Interviewer: The target is the ATP-dependent dethiobiotin synthetase BioD.

Target sequence: MSIFFVTGTDTDAGKTLVSSALLWRARHMGLTTLGIKPIASGCEQQDGGWRNRDALSLQQQSWPQLDYALHNPLRFPEAIAPHIAAELHGQHLSVTSVEQALQPVLAQKAQFTLIEGAGGWHLPLNNQGQMLSDWVAQHTWPVVLVIGLRLGCLNHASLTVSAIRQAGLTLAGWVVNHVDPDMPYQQENIATLQAIMSAPCLGRIPWLEQASAENAAPFLNLQSLHLVDVG

Starting minibinder: MRRGENDTPEEKELRARARRLIDELGDLMWLLAEEYPRVRREAKAAGLSSSDPEVRRRLQAISRVARAASELEDALYRYLA

A model of the two together, with the target as the first chain:
């Protein structure tokens, strides 16, 4: 049983594409998989309640599939910072409330579990200084960093790695996601990332015409995550 | 008895070759990820869109290699485990 937390250099780094692709590949190798979106804002109304596109993608790549609320316990319709959305609905997020909300799904025993953050590494839970990253550190889960390759990503990646390291956590791997097909000097930016990272690169996803878990999966590898074969 | 401890020389050689091939497939996937955007840049410089039949053929070929390589990589990994 392996649990990783997936973070990104920014909101649009491609955490869900990478998470879904890793789950897809593990599922097709015969592993049981579980994708979790603890907190989601920008949810859309659907039959059965509010739904988030990231959480639906993770649920789709989970085997066996669970009820939606297990995959995404804390959800808000507003497309804003989750702690602000929570306050609009009379809710106060904290490390304790996140832990309590996630207990039922954390009791599930999948062979490969990915917990996907919202925004970047330091997601505020409240105005008292608690961050989602504090919850991750409490569990000492290894972290996978998704880097959206665009101007500014070198700074964001460097700061994120420093913050993960200062929290005493392991950076289990990183992924390059080519989010801007027109970015100049992409290879030079990747070379800089390789020079400053001290963890395995799990691969790089080119800009895809159809960005789906199945189409992205071949460009990522699971070997550096040391998952158990279920043959 | 530990896994692989009683392997014959032939079994040990097979496992060693499989491990080397897994490493080579990882290197191939890294290079293939650059081939996709290179084909797109070359097409754009030539005034062609991604709907051009030859550009589509080249991108599809890259995708087919990537899928086949990843499937073989996973099979080898499972065989060694």
């Amino acid at each position: 049983m392996s649990i990783f937390f997936v973070t990104g250099t920014d909101t649009d780094a491609g955490k869900t594409l990478v998470s879904s692709a890793l789950l897809w590949r593990a599922r097709h190798m015969g592993l049981t998989t579980l994708g979790i979106k603890p907190i989601a804002s920008g949810c859309e109304q659907q039959d059965g309640g509010w739904r988030n596109r990231d959480a639906l993608s993770l649920q789709q790549q989970s085997w066996p599939q669970l009820d939606y609320a297990l995959h995404n316990p804390l959800r808000f319709p507003e497309a804003i910072a989750p702690h602000i959305a929570a306050e609009l609905h009379g809710q106060h997020l904290s490390v304790t409330s996140v832990e309590q909300a996630l207990q039922p799904v954390l009791a599930q025993k999948a062979q490969f579990t990915l917990i996907e953050g919202a925004g970047g590494w330091h997601l505020p839970l409240n105005n008292q200084g608690q961050m989602l990253s504090d919850w991750v550190a409490q569990h000492t889960w290894p972290v996978v960093l998704v880097i959206g390759l665009r101007l500014g990503c070198l700074n964001h990646a460097s700061l994120t790695v420093s913050a993960i390291r200062q929290a005493g956590l392991t950076l289990a791997g990183w992924v390059v996601n080519h989010v801007d097909p027109d970015m100049p000097y992409q290879q030079e930016n990747i070379a800089t990332l390789q020079a400053i990272m001290s963890a395995p690169c799990l691969g790089r996803i080119p800009w895809l015409e159809q960005a789906s878990a199945e189409n992205a999966a071949p460009f990522l590898n699971l070997q550096s995550l040391h998952l158990v074969d279920v043959g | 008895m530990r896994r692989g401890e009683n392997d014959t020389p032939e079994e040990k050689e097979l496992r060693a070759r499989a491990r080397r091939l897994i490493d080579e497939l990882g290197d191939l996937m890294w290079l293939l990820a650059e081939e996709y955007p290179r084909v797109r840049r070359e097409a754009k410089a030539a005034g062609l869109s991604s709907s051009d039949p030859e550009v589509r053929r080249r991108l599809q070929a890259i995708s087919r290699v990537a899928r086949a390589a990843s499937e073989l990589e996973d099979a080898l990994y499972r065989y060694l485990a």

Designer: Every structure here, and every gain, loss or tie in binding, is computed rather than measured.

Interviewer: Tell me plainly whether Arg78→Met helps or harms the binder's binding.

Designer: It is predicted to help, so this mutant becomes the template. Arg78, in the binder's second helix, lies against the target's Met29 and hydrogen-bonds to its backbone. Methionine gives up that bond but touches both Met29 and the target's Val228. A flexible, nonpolar side chain probably suits these greasy neighbours better than a charged one.

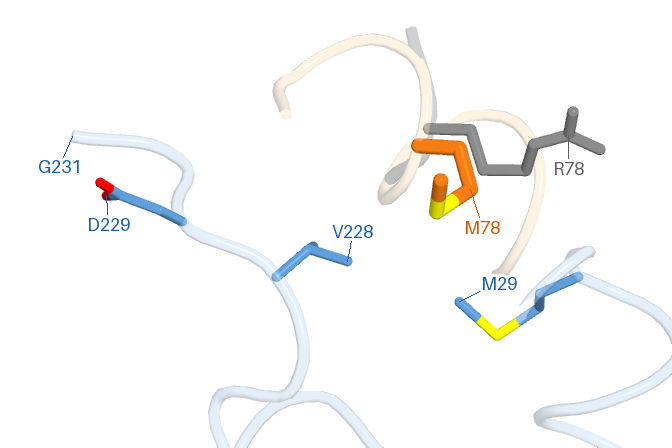
Arg78→Met beside the target's Met29 and Val228, with the old side chain gray, the new one orange and target residues blue. The close-ups each come from a single predicted structure, whose polar contacts are dashed; the text counts only contacts that most of the models share.

Interviewer: Could you let me know whether Leu80→Met tends to improve or spoil binding?

Designer: It seems to do neither in the prediction, so Leu80 stays. Near the end of the second helix, leucine rests on the target's Val230, while methionine only grazes Val230 and Gly231. Loosening this peripheral contact apparently costs little.

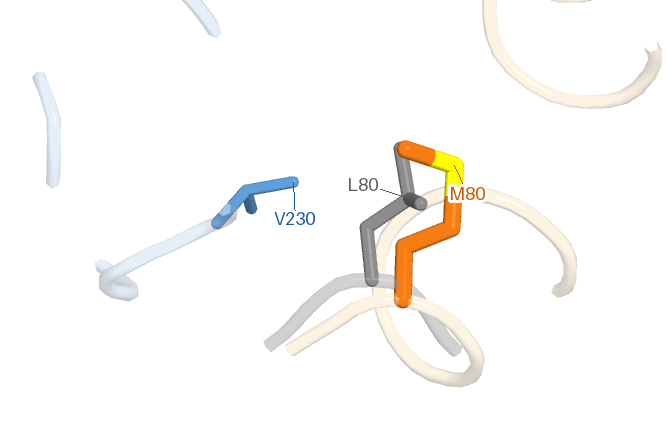
Leu80→Met beside the target's Val230.

Interviewer: Briefly: Glu73→Asp + Tyr77→Phe and binding?

Designer: The pair is predicted to impair it and is dropped. Both sit in the second helix. Aspartate keeps glutamate's salt bridge to the target's Arg25 and hydrogen bond to Gln223. Phenylalanine keeps tyrosine's contacts with the target's Met29, Gln223 and Val228, and adds Val230. Elsewhere, the binder's Ser70 loses a backbone hydrogen bond to Arg25, while its Arg19 gains a bond to the backbone of the target's Gly231. These contacts don't explain the decline, and neither mutation can be singled out.

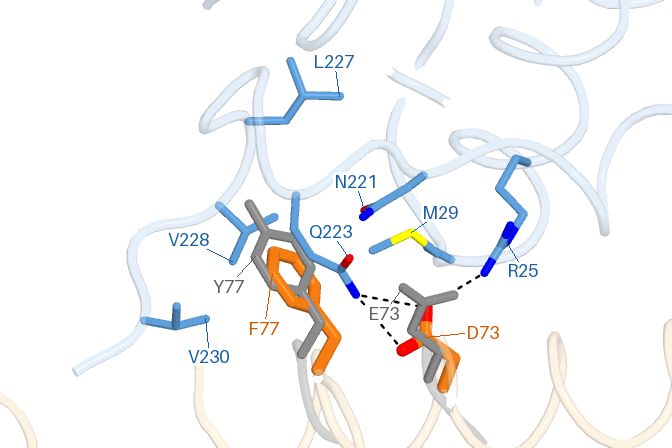
Glu73→Asp + Tyr77→Phe with the target's Arg25, Met29, Gln223, Val228 and Val230.

Interviewer: Does Pro37→Asn help or harm?

Designer: It helps in the model and joins the template. Pro37, in the first helix, has no lasting contact with the target. Asparagine hydrogen-bonds to the target's His178 and the backbone of Trp207, and lies against Pro206. The binder's Tyr36 and Arg40 also gain hydrogen bonds to that loop's backbone, and Tyr36 trades the target's Phe219 for Trp207. A small amide seems well matched to the polar groups there, and removing a proline may also relax the helix.

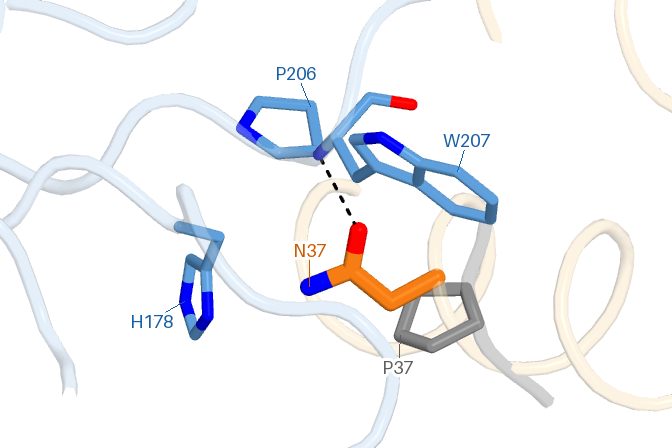
Pro37→Asn with the target's His178, Pro206 and Trp207.

Interviewer: Would Gly26→Lys tend to improve binding or spoil it?

Designer: Neither, as computed, so glycine stays. This first-helix position makes no consistent contact until lysine reaches the target's Asn221 and Gln223. There is room for a long side chain, but leaning on those polar residues seems to earn nothing.

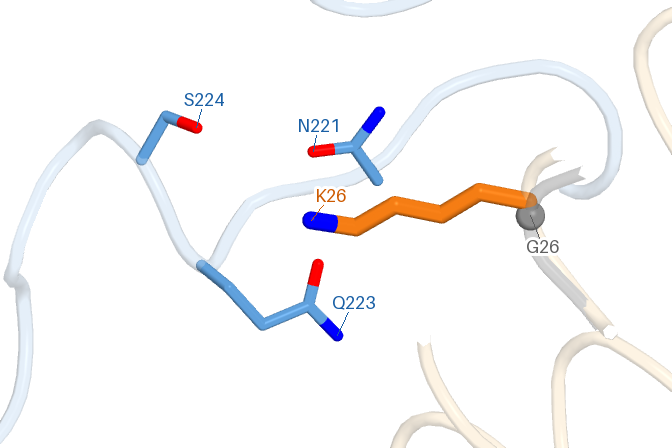
Gly26→Lys near the target's Asn221 and Gln223.

Interviewer: Briefly: Ser50→Ala and binding?

Designer: No predicted effect, and the template is unchanged. Ser50, in the loop between the binder's helices, hydrogen-bonds to the target's Glu209. Alanine still touches Glu209 but has no hydroxyl to bond with, and the binder's Arg40 loses its bond to the backbone of the target's Leu208. Both bonds appear dispensable.

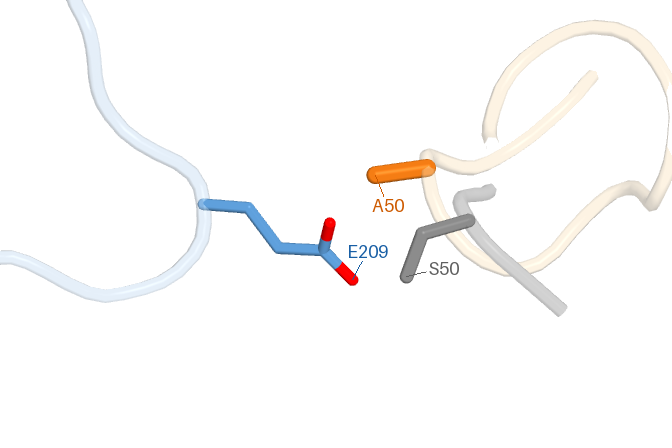
Ser50→Ala beside the target's Glu209.

Interviewer: Tell me whether Arg67→Glu + Ser70→Ala helps or harms.

Designer: Neither, really, by the prediction, so both are left out. In this template, Arg67 of the second helix only brushes the target's Glu214 and Pro218, and glutamate brushes just Pro218. Alanine preserves Ser70's contact with Pro218 and its hydrogen bond to the target's Arg25, which uses the backbone. The binder's Tyr77 loses a bond to the backbone of the target's Val228. The charge reversal may be tolerated because position 67 is so loosely engaged.

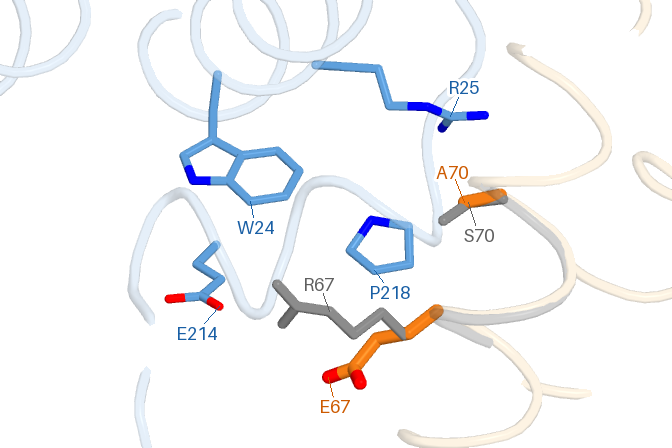
Arg67→Glu + Ser70→Ala with the target's Arg25, Glu214 and Pro218.

Interviewer: I'd like to know whether Leu59→Lys improves or spoils binding.

Designer: It is expected to do neither, and Leu59 remains. This second-helix leucine touches the target's Glu209, and lysine adds a salt bridge to it. But the binder's Arg40 loses its bonds to the backbone of the target's Trp207 and Leu208, turning toward Pro181 and Asp182. The binder's Tyr36 also shifts its bond from Glu209's backbone to its side chain. The gains and losses may simply cancel.

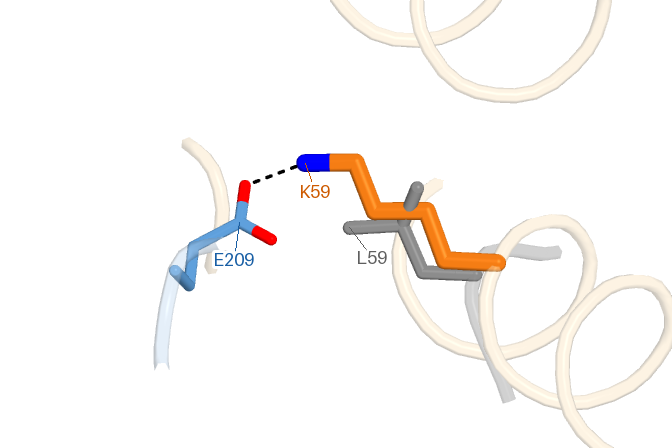
Leu59→Lys beside the target's Glu209.

Interviewer: In short: Leu80→Ile and binding?

Designer: No effect in the model, so leucine is kept. Isoleucine, branched closer to the backbone, makes only glancing contact with the target's Val230, where leucine sits more snugly. As with methionine, the exact nonpolar shape at this helix end seems unimportant.

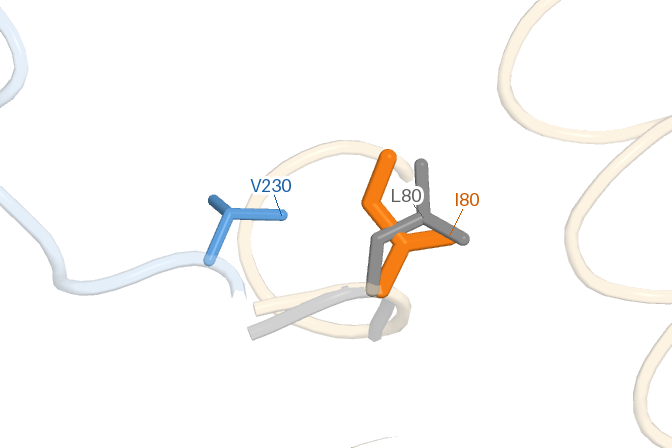
Leu80→Ile beside the target's Val230.

Interviewer: Plainly, does Ala33→Leu help or harm?

Designer: It is predicted to harm binding severely and is discarded. Ala33, in the first helix, nestles against the target's Arg204, Pro206 and Phe219. Leucine touches the same residues, but the binder's Trp30, about a turn away, loses the target's Ile190, Cys201 and Gly203. I infer that the space fits little more than a methyl group, and extra bulk levers the tryptophan out of its seat.

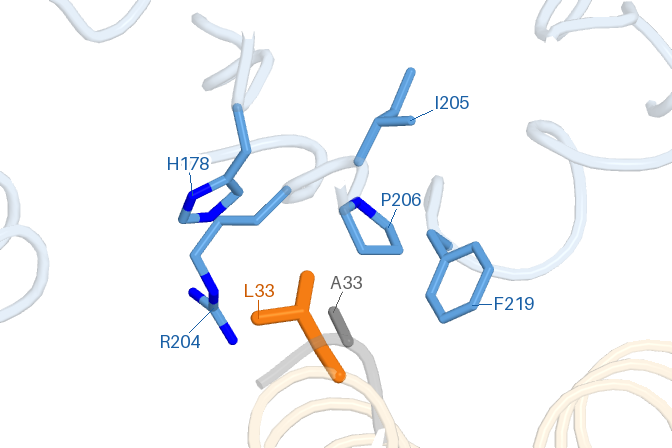
Ala33→Leu among the target's Arg204, Pro206 and Phe219.

Interviewer: Could you say whether Arg40→Glu + Ser70→Lys tends to improve or spoil binding?

Designer: It spoils predicted binding badly, so neither is kept. Arg40, in the first helix, forms a salt bridge with the target's Glu209 and bonds to the backbone of Trp207 and Leu208. Glutamate hardly reaches Trp207, and the binder's Tyr36 loses its Trp207 contact and its bond to Glu209's backbone. Lys70 keeps the target's Pro218 and presses against Trp24 and Arg25, but loses serine's backbone bond to Arg25. Each mutation puts like charges near each other, Glu40 by Glu209 and Lys70 by Arg25, so either or both could be responsible.

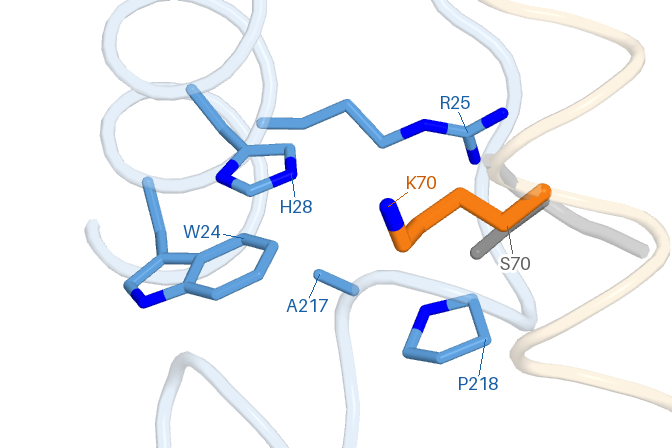
Ser70→Lys with the target's Trp24, Arg25 and Pro218.

Interviewer: Briefly: Tyr77→Trp + Ala81→Leu?

Designer: No computed effect on binding, and the template stands. Tryptophan retains the target's Met29 and Gln223 but loses tyrosine's contacts with Val228 and Val230, including the bond to Val228's backbone. At the binder's tip, leucine loses Ala81's contact with Val228, and the neighbouring Leu80 comes off Val230. The contacts don't explain why so much can go without a penalty, though the target's tail may be a forgiving partner.

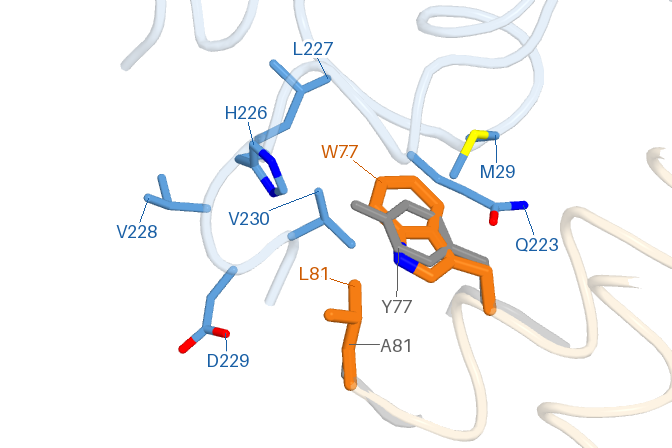
Tyr77→Trp + Ala81→Leu with the target's Met29, Gln223, Val228 and Val230.

Interviewer: Tell me plainly whether Arg40→Gln + Glu73→Gln helps or harms.

Designer: The pair is predicted to help, and both enter the template. Gln40 keeps the bond to the backbone of the target's Trp207 but gives up Leu208 and the Glu209 salt bridge. Gln73 replaces the salt bridge to the target's Arg25 with a hydrogen bond, and bonds to Asn221 instead of Gln223. The binder's Tyr36 again loses Trp207 and its bond to Glu209's backbone, and Ser70 its bond to Arg25, so those losses alone are unlikely to explain the Glu40 and Lys70 result. Neutral amides may cost less to pull out of water than charges do, but I can't divide the credit between them.

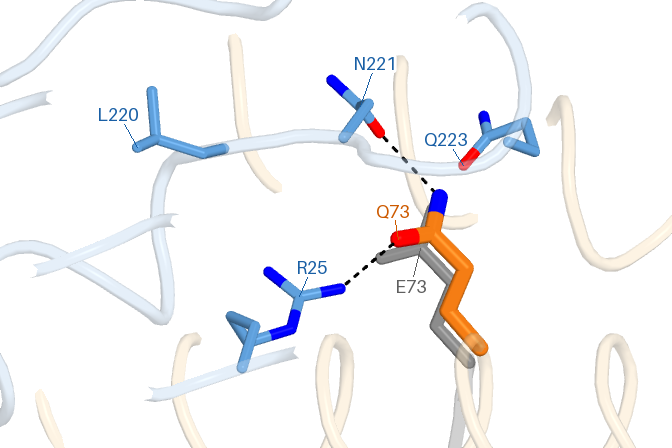
Glu73→Gln with the target's Arg25, Asn221 and Gln223.

Interviewer: Would you expect Gly26→Glu to improve or spoil binding?

Designer: The prediction says neither, so Gly26 remains. Glycine now just skims the target's Asn221, and glutamate rests against it without a hydrogen bond. With lysine also neutral, this position seems indifferent to either charge.

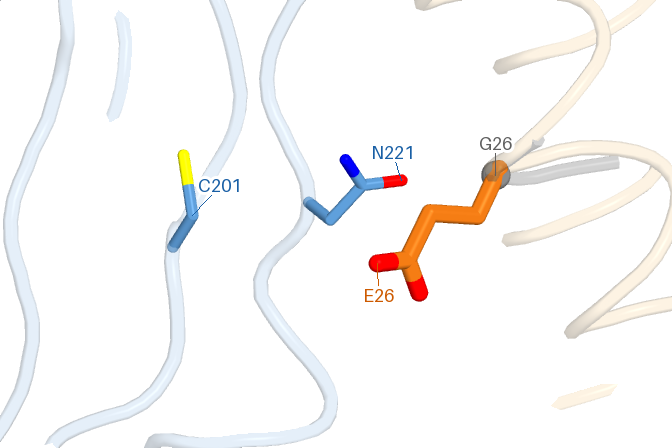
Gly26→Glu near the target's Asn221.

Interviewer: Briefly: Lys44→Ala + Arg67→Asn and binding?

Designer: No predicted effect, and neither is adopted. Alanine removes the salt bridge between Lys44, in the first helix, and the target's Asp182. Arg67 has a salt bridge to the target's Glu214 and a bond to its backbone in this template, whereas asparagine keeps only the Pro218 contact. The binder's Ala66 also picks up Pro218. These charge pairs probably contribute little, as is common where water competes for them.

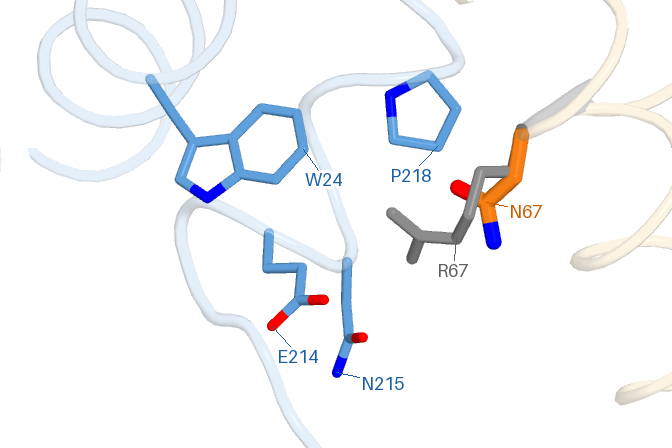
Arg67→Asn with the target's Glu214 and Pro218.

Interviewer: Which design comes out best overall?

Designer: The one carrying Pro37→Asn + Arg40→Gln + Glu73→Gln + Arg78→Met. It is predicted to bind far better than the start, with a confidently modelled interface.

Final sequence: MRRGENDTPEEKELRARARRLIDELGDLMWLLAEEYNRVQREAKAAGLSSSDPEVRRRLQAISRVARAASELQDALYMYLA

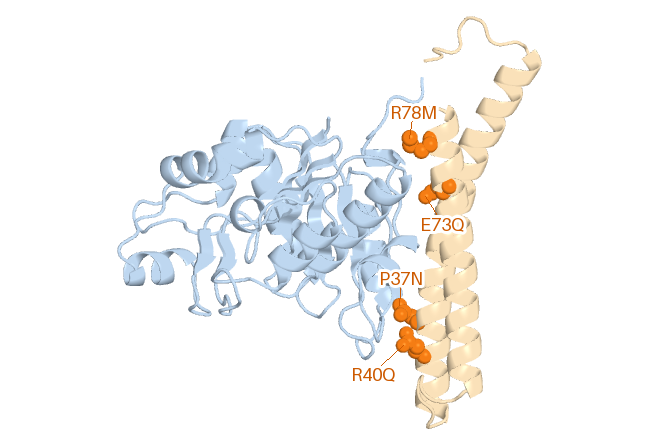
The final complex, with the target pale blue, the binder pale orange and side chains that differ from the start as orange spheres.

Interviewer: What does this target want from a binder?

Designer: On the first helix, the predictions favor a small residue at 33, leaving Trp30 seated against the target's Ile190, Cys201, Gly203 and Arg204. The binder's Glu34 pairs with Arg204, and its Tyr36 lies on the target's Pro206 and Leu208, though Trp30, Glu34 and Tyr36 are never mutated themselves. Asparagine at 37 is favored for bonding to the target's His178 and Trp207 backbone.

On the second helix, they favor nonpolar methionine at 78 against the target's Met29 and Val228. Beside it, the binder's Tyr77 covers the same patch, and its Asp74 pairs with the target's Arg25. Glutamines at 40 and 73 are favored as a pair.

The predictions argue most strongly against bulk at 33 and against Glu40 combined with Lys70, and also against Asp73 with Phe77. The changes at binder positions 26, 44, 50, 59, 67, 80 and 81 make little computed difference, so an extra salt bridge or a light touch at the edge is no assurance of a better design.